Scientist: The site includes a phenylalanine at the very end of the target's chain. The target is small ribosomal subunit protein uS7 from Herminiimonas arsenicoxydans: MPRRREVPKRDILPDPKFGNVDVAKFVNVLMLSGKKSVAENIIYGAFEHIQTKSGKDPLEVFTAAILNCKPLVEVKSRRVGGANYQVPVEVRPVRRMALSMRWLREAANKRSEKSMPQRLAGELLEAAESRGGAMKKRDEVHRMAEANKAFSHFRF

The starting design is a 92-residue minibinder: GPEPDYFKIDIDGADEELKKKLNKAMNKFVREIPQNEEILKKFRKAAEKINEKYSKEFEKARDKGDKDKMIKVMIEHAKEMRKLLRKIIKEQ

Predicted starting complex, target first:
Amino acid sequence: MPRRREVPKRDILPDPKFGNVDVAKFVNVLMLSGKKSVAENIIYGAFEHIQTKSGKDPLEVFTAAILNCKPLVEVKSRRVGGANYQVPVEVRPVRRMALSMRWLREAANKRSEKSMPQRLAGELLEAAESRGGAMKKRDEVHRMAEANKAFSHFRF
Amino acid sequence: GPEPDYFKIDIDGADEELKKKLNKAMNKFVREIPQNEEILKKFRKAAEKINEKYSKEFEKARDKGDKDKMIKVMIEHAKEMRKLLRKIIKEQ
């Protein structure tokens, strides 16, 4: 088995402050206008708020939040014989990471705190404890998959 | 506005009000599904006979081309599955 036949050319370098690849990936998720320094200020500012408010290691909180919000299953639309319905599918690991980060960003954006660093800090702290908007989205996706699994025996 | 789009089944030519009832019955079921894997494992096992019964009724309606009956079978299945889930949750 090829151990590393080809290294992906798009490998993400670790972030300059913590040397962490997942932090660097999340910076990319936060870059809505291509402004890397703005995205870095948001996540590093959120980490400062996490430490100030909770006393916890921000990187540990961040890592736990991402892990907790990763979905294992989702639904995919299918059309057979004049019927549209959904089927449960396993989420591939790369997509699990991408969805978790997206949901954390989206949930943070909807929070009421004054600045994005504060909103992201609040969301990450809650998600690390399996709470918050991103966890709610993940749980909803899992409930939808389970419901559709319950209907998977019907053959259209 | 309208019901959330978290569950969608559409059968071409079936009655629109029956489709709305199915969506409503499924949303009630979806909202009650717990994140507890032990409960879900018990639920899936207990559901096997219910699924077999309704699969037979569904295929009978499908083979006759009776699209409205297909949806009615799915509605009753969703209601029975919700009742089963509640029973298992209470037993915990």

Where does that phenylalanine sit?

Colleague: It is F156, closing a tail that follows a target helix, with a strand region completing the site. All structures and binding outcomes here are computed predictions, and none has been measured.

Scientist: What does the binder mutant I33V/S55L do?

Colleague: It scores below the starting design. Binder loop residue I33 lies against the target's R143, E146 and A147, whereas the shorter valine reaches only E146. L55 in helix 2 leans on target H153, but that apparently does not compensate.

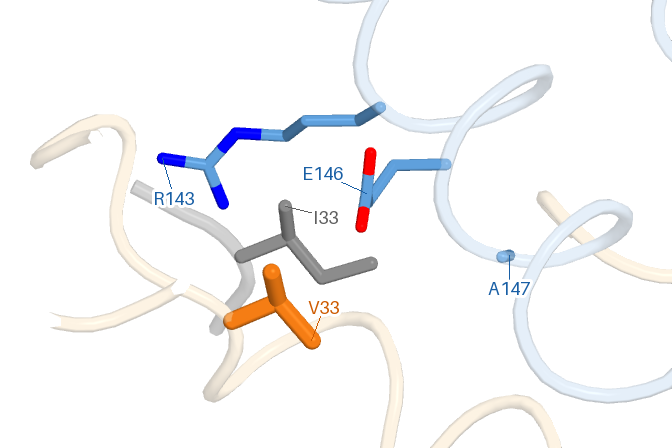
I33V beside target R143, E146 and A147, with the old side chain gray, the new one orange and target residues blue. The close-ups each come from a single predicted structure, whose polar contacts are dashed; only those that persist from model to model count as bonds in the text.

Scientist: And I11M/F58Q?

Colleague: It scores level with the start, which remains the running best. M11 preserves the binder loop's contact with target F156. In helix 2, Q58 keeps target F154 but lets go of F156, which binder M70 now meets, perhaps offsetting the loss.

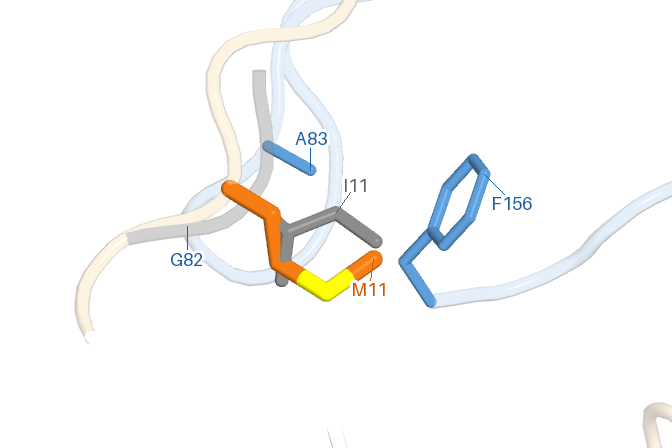
I11M with target G82, A83 and F156.

Scientist: How about I33P/E59Y?

Colleague: That mutant is predicted to bind more weakly. P33 has no lasting hold on the target helix. Y59 trades a salt bridge with target R155 for hydrogen bonds to the backbone of H153 and R155. Either substitution could be responsible.

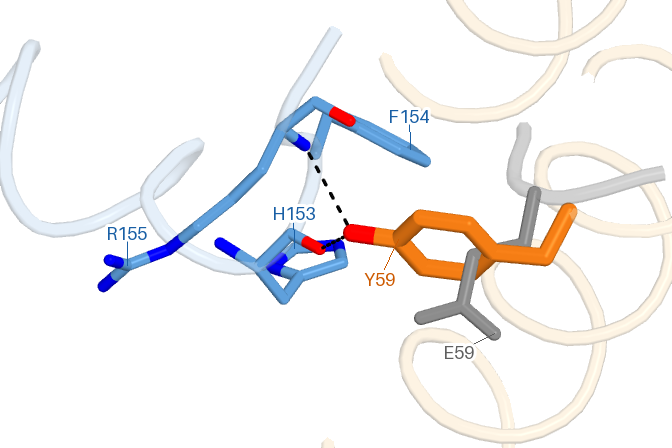
E59Y with target H153, F154 and R155.

Scientist: What happens with Y6W/H77V?

Colleague: It outperforms the start in silico and becomes the running best. W6, in the binder's opening loop, covers target E140 and M144 as tyrosine does. V77 in helix 3 keeps target F151 and F154 while releasing H153. A broader ring and a nonpolar neighbor for the phenylalanines may both help, though their effects cannot be separated.

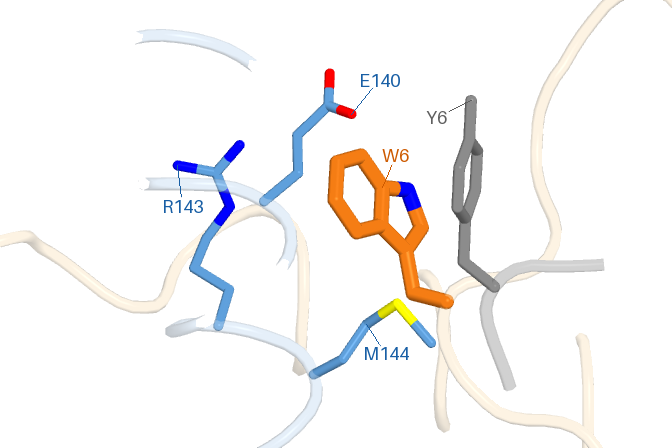
Y6W with target E140, R143 and M144.

Scientist: Building on that, what about F29K/R44W?

Colleague: The pair is predicted to be damaging. F29 in helix 1 covers the target's nonpolar A147, A150 and F151, while lysine only grazes A150. W44 in helix 2 rests against target K149 and A150, but replaces the salt bridge to E146 with a hydrogen bond. Both losses plausibly matter.

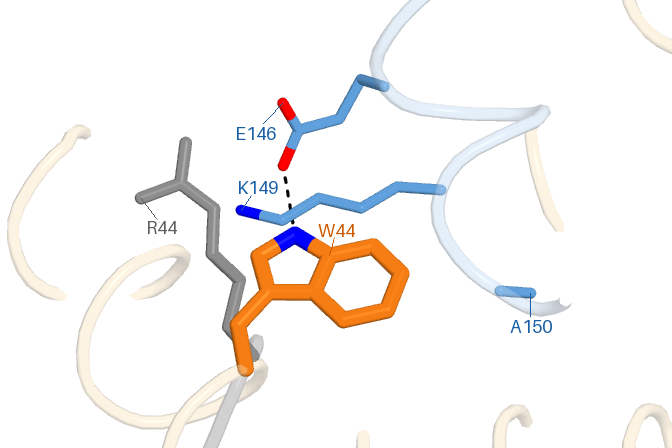
R44W with target E146, K149 and A150.

Scientist: And D5V/I33R?

Colleague: It scores far below the running best. Binder position 5 merely brushes target M144 either way. R33 gains a salt bridge to target E146 but abandons R143 and A147, and binder F29 loses A147 and A150. The new charge pair seems a poor exchange for that nonpolar fit.

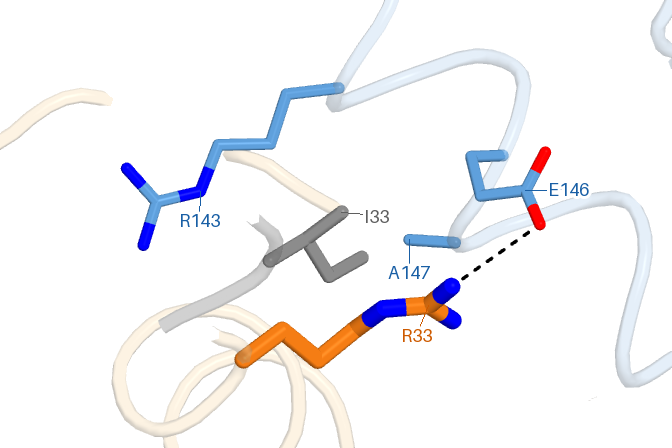
I33R with target R143, E146 and A147.

Scientist: How does L40Y/M70A fare?

Colleague: It underperforms in silico. Y40 in helix 2 still meets target E146, and A70 in helix 3 still meets F156, so the direct contacts explain little. Binder F29 loses A150 and M74 loses F151, which may reflect a disturbed fit.

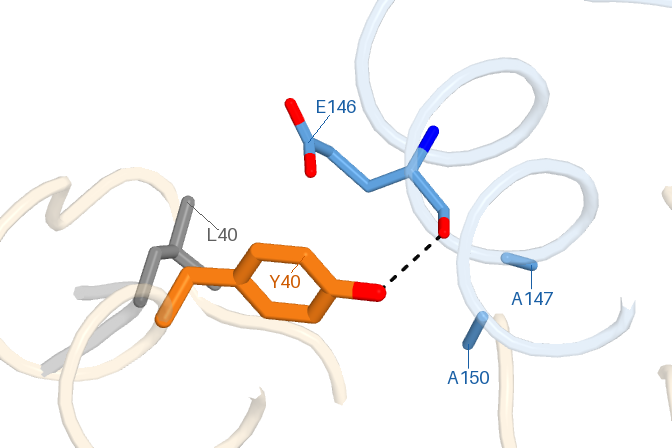
L40Y with target E146, A147 and A150.

Scientist: What about F58W/M74Y?

Colleague: This mutant is predicted to be tolerated, with no clear gain, and is not carried forward. W58 adds target F156 to its F154 and R155 contacts and hydrogen-bonds to the R155 backbone. Y74 keeps methionine's partners, F151, F154 and F156, and bonds to the F154 backbone. The extra bonds may only repay the cost of removing water from polar groups.

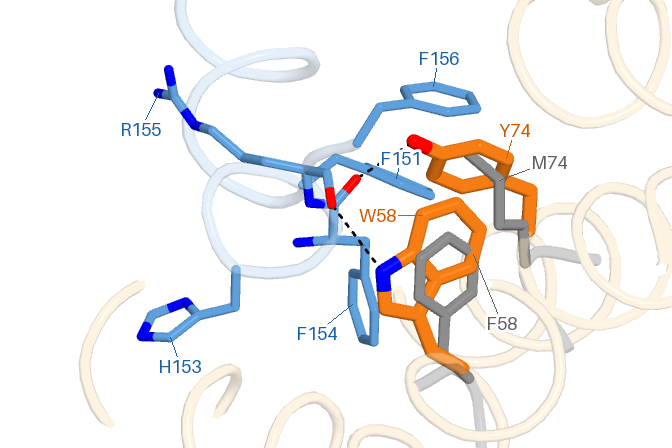
F58W and M74Y with target F151, H153, F154, R155 and F156.

Scientist: And F43I/S55F?

Colleague: Weaker binding is predicted. Both sit in helix 2. F43 only skims target A150, and isoleucine makes no persistent contact. F55 presses on target F154 more than serine does, but binder F29 loses A150. Possibly F43 supports its neighbors, or position 55 has little room for bulk.

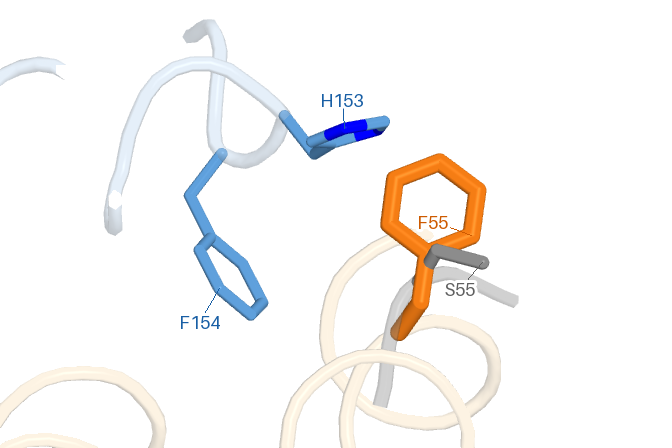
S55F with target H153 and F154.

Scientist: What does F58I/V77S give?

Colleague: It underperforms by a wide margin in silico. I58 shifts from target F154 and R155 to H153 and F154. S77 hydrogen-bonds to H153 but gives up F151, as does binder M74. Since glutamine at 58 is tolerated in another pairing, I suspect the polar serine beside the target's rings, though nothing isolates it.

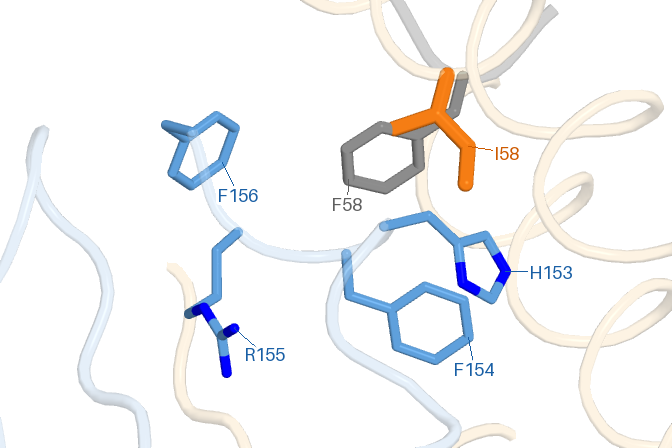
F58I with target H153, F154, R155 and F156.

Scientist: How about D5A/R44Y?

Colleague: It is predicted to bind much more weakly. A5, like aspartate, hardly reaches target M144. Y44 hydrogen-bonds to target E146 and lies against K149 and A150, but the salt bridge is gone, as with tryptophan. That suggests the charge matters, although both mutants removing D5 also fall steeply.

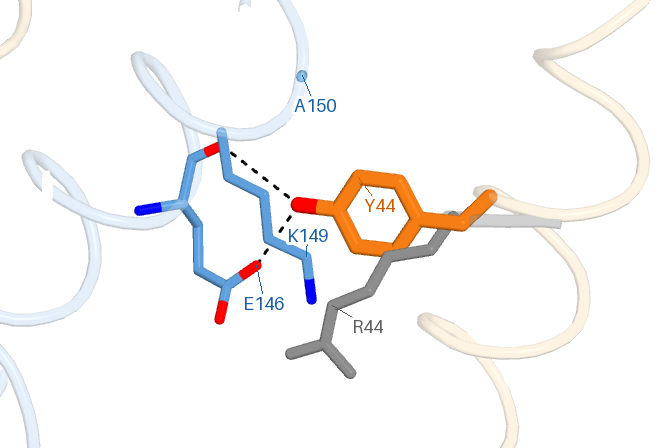
R44Y with target E146, K149 and A150.

Scientist: And L40R/F58Y?

Colleague: It scores below the running best. R40 touches target E146 as leucine does, without forming a salt bridge. Y58 adds hydrogen bonds to the backbone of target F154 and R155, while binder R62 slips off F156. An unpaired charge at 40 or that slip could be the cost.

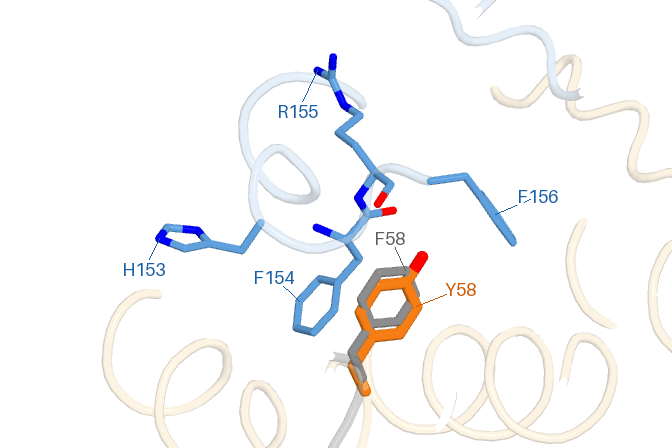
F58Y with target H153, F154, R155 and F156.

Scientist: What about F29M/E48R?

Colleague: The substitutions are predicted to be damaging together. M29 retains target F151 but loses A147 and A150, perhaps because a flexible chain covers the alanines less well than a ring. In helix 2, E48's faint contact with target H153 disappears with arginine.

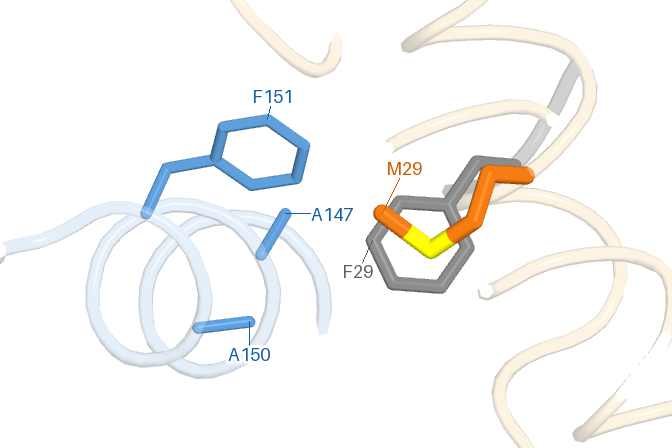
F29M with target A147, A150 and F151.

Scientist: How does F43M/R62K do?

Colleague: It underperforms the running best in silico. M43 reaches target E146, while binder F29 again loses A150. K62 in helix 2 keeps the hydrogen bond to the target's R155 backbone but leaves F156. Arginine's flat guanidinium group may suit that ring better than lysine's tip.

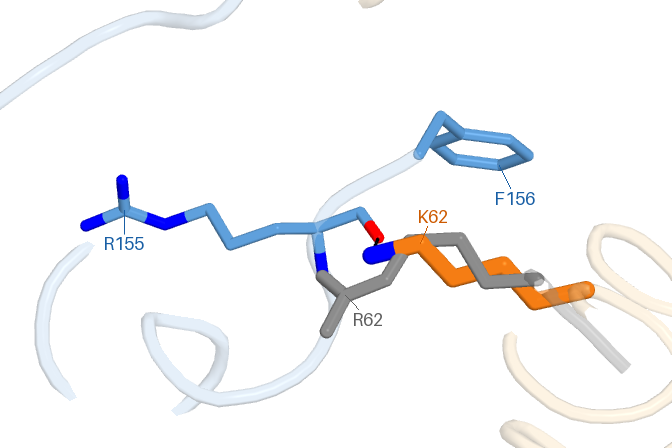
R62K with target R155 and F156.

Scientist: And F7M/N51Q?

Colleague: This mutant is predicted to bind more tightly and becomes the running best. M7 in the opening loop keeps target N148 and adds F151. The longer Q51 in helix 2 still lies against H153, but its hydrogen bonding moves from that residue to S152 and the K149 backbone. Added reach at either position may outweigh binder F29's loss of A150 and F151.

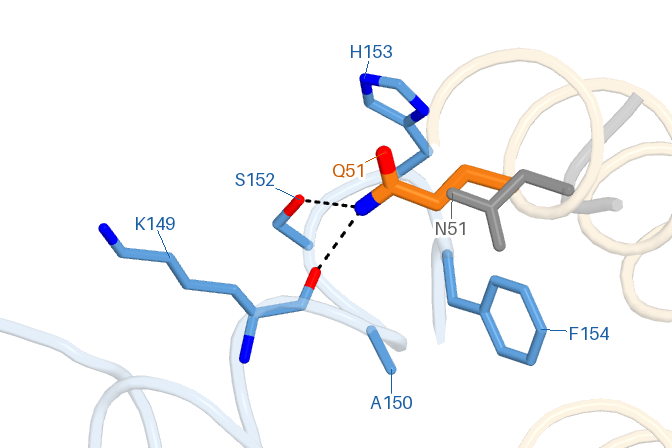
N51Q with target K149, A150, S152, H153 and F154.

Scientist: Which design is best overall?

Colleague: That one, which carries Y6W/F7M/N51Q/H77V and scores above the start: GPEPDWMKIDIDGADEELKKKLNKAMNKFVREIPQNEEILKKFRKAAEKIQEKYSKEFEKARDKGDKDKMIKVMIEVAKEMRKLLRKIIKEQ

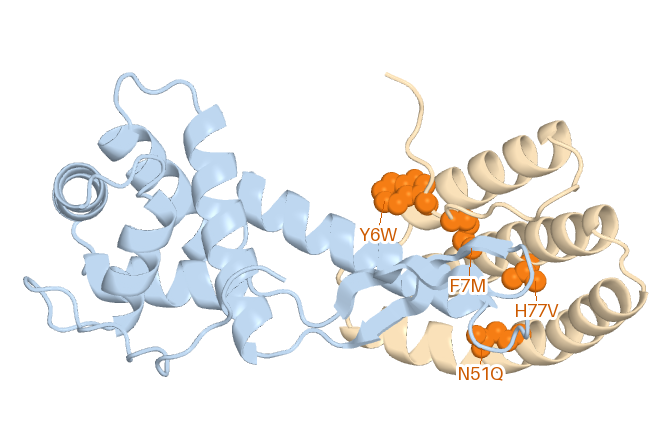
The final complex, with the target pale blue, the binder pale orange and side chains that differ from the start as orange spheres.

Scientist: So what does this target want from a binder?

Colleague: The predictions favor nonpolar cover for target F151, F154 and F156, supplied by binder M7, M26, Y54, F58, M74 and V77, with some latitude at 58 and 74. Along the target helix, they favor binder W6 over M144, F29 and I33 over A147, and R44 paired with E146. At the tail, binder Q51 and R62 provide hydrogen bonds. Binder D10 and D12 hold the backbone of target N84 and G82, and D12 pairs with R79, though neither is varied.

With the caution that every substitution comes with a partner, the predictions argue against replacing binder F29, I33, L40, F43 or D5, putting aromatics at 44, adding bulk at 55 or placing serine at 77. They also discourage trading a nonpolar fit or a salt bridge for extra hydrogen bonds.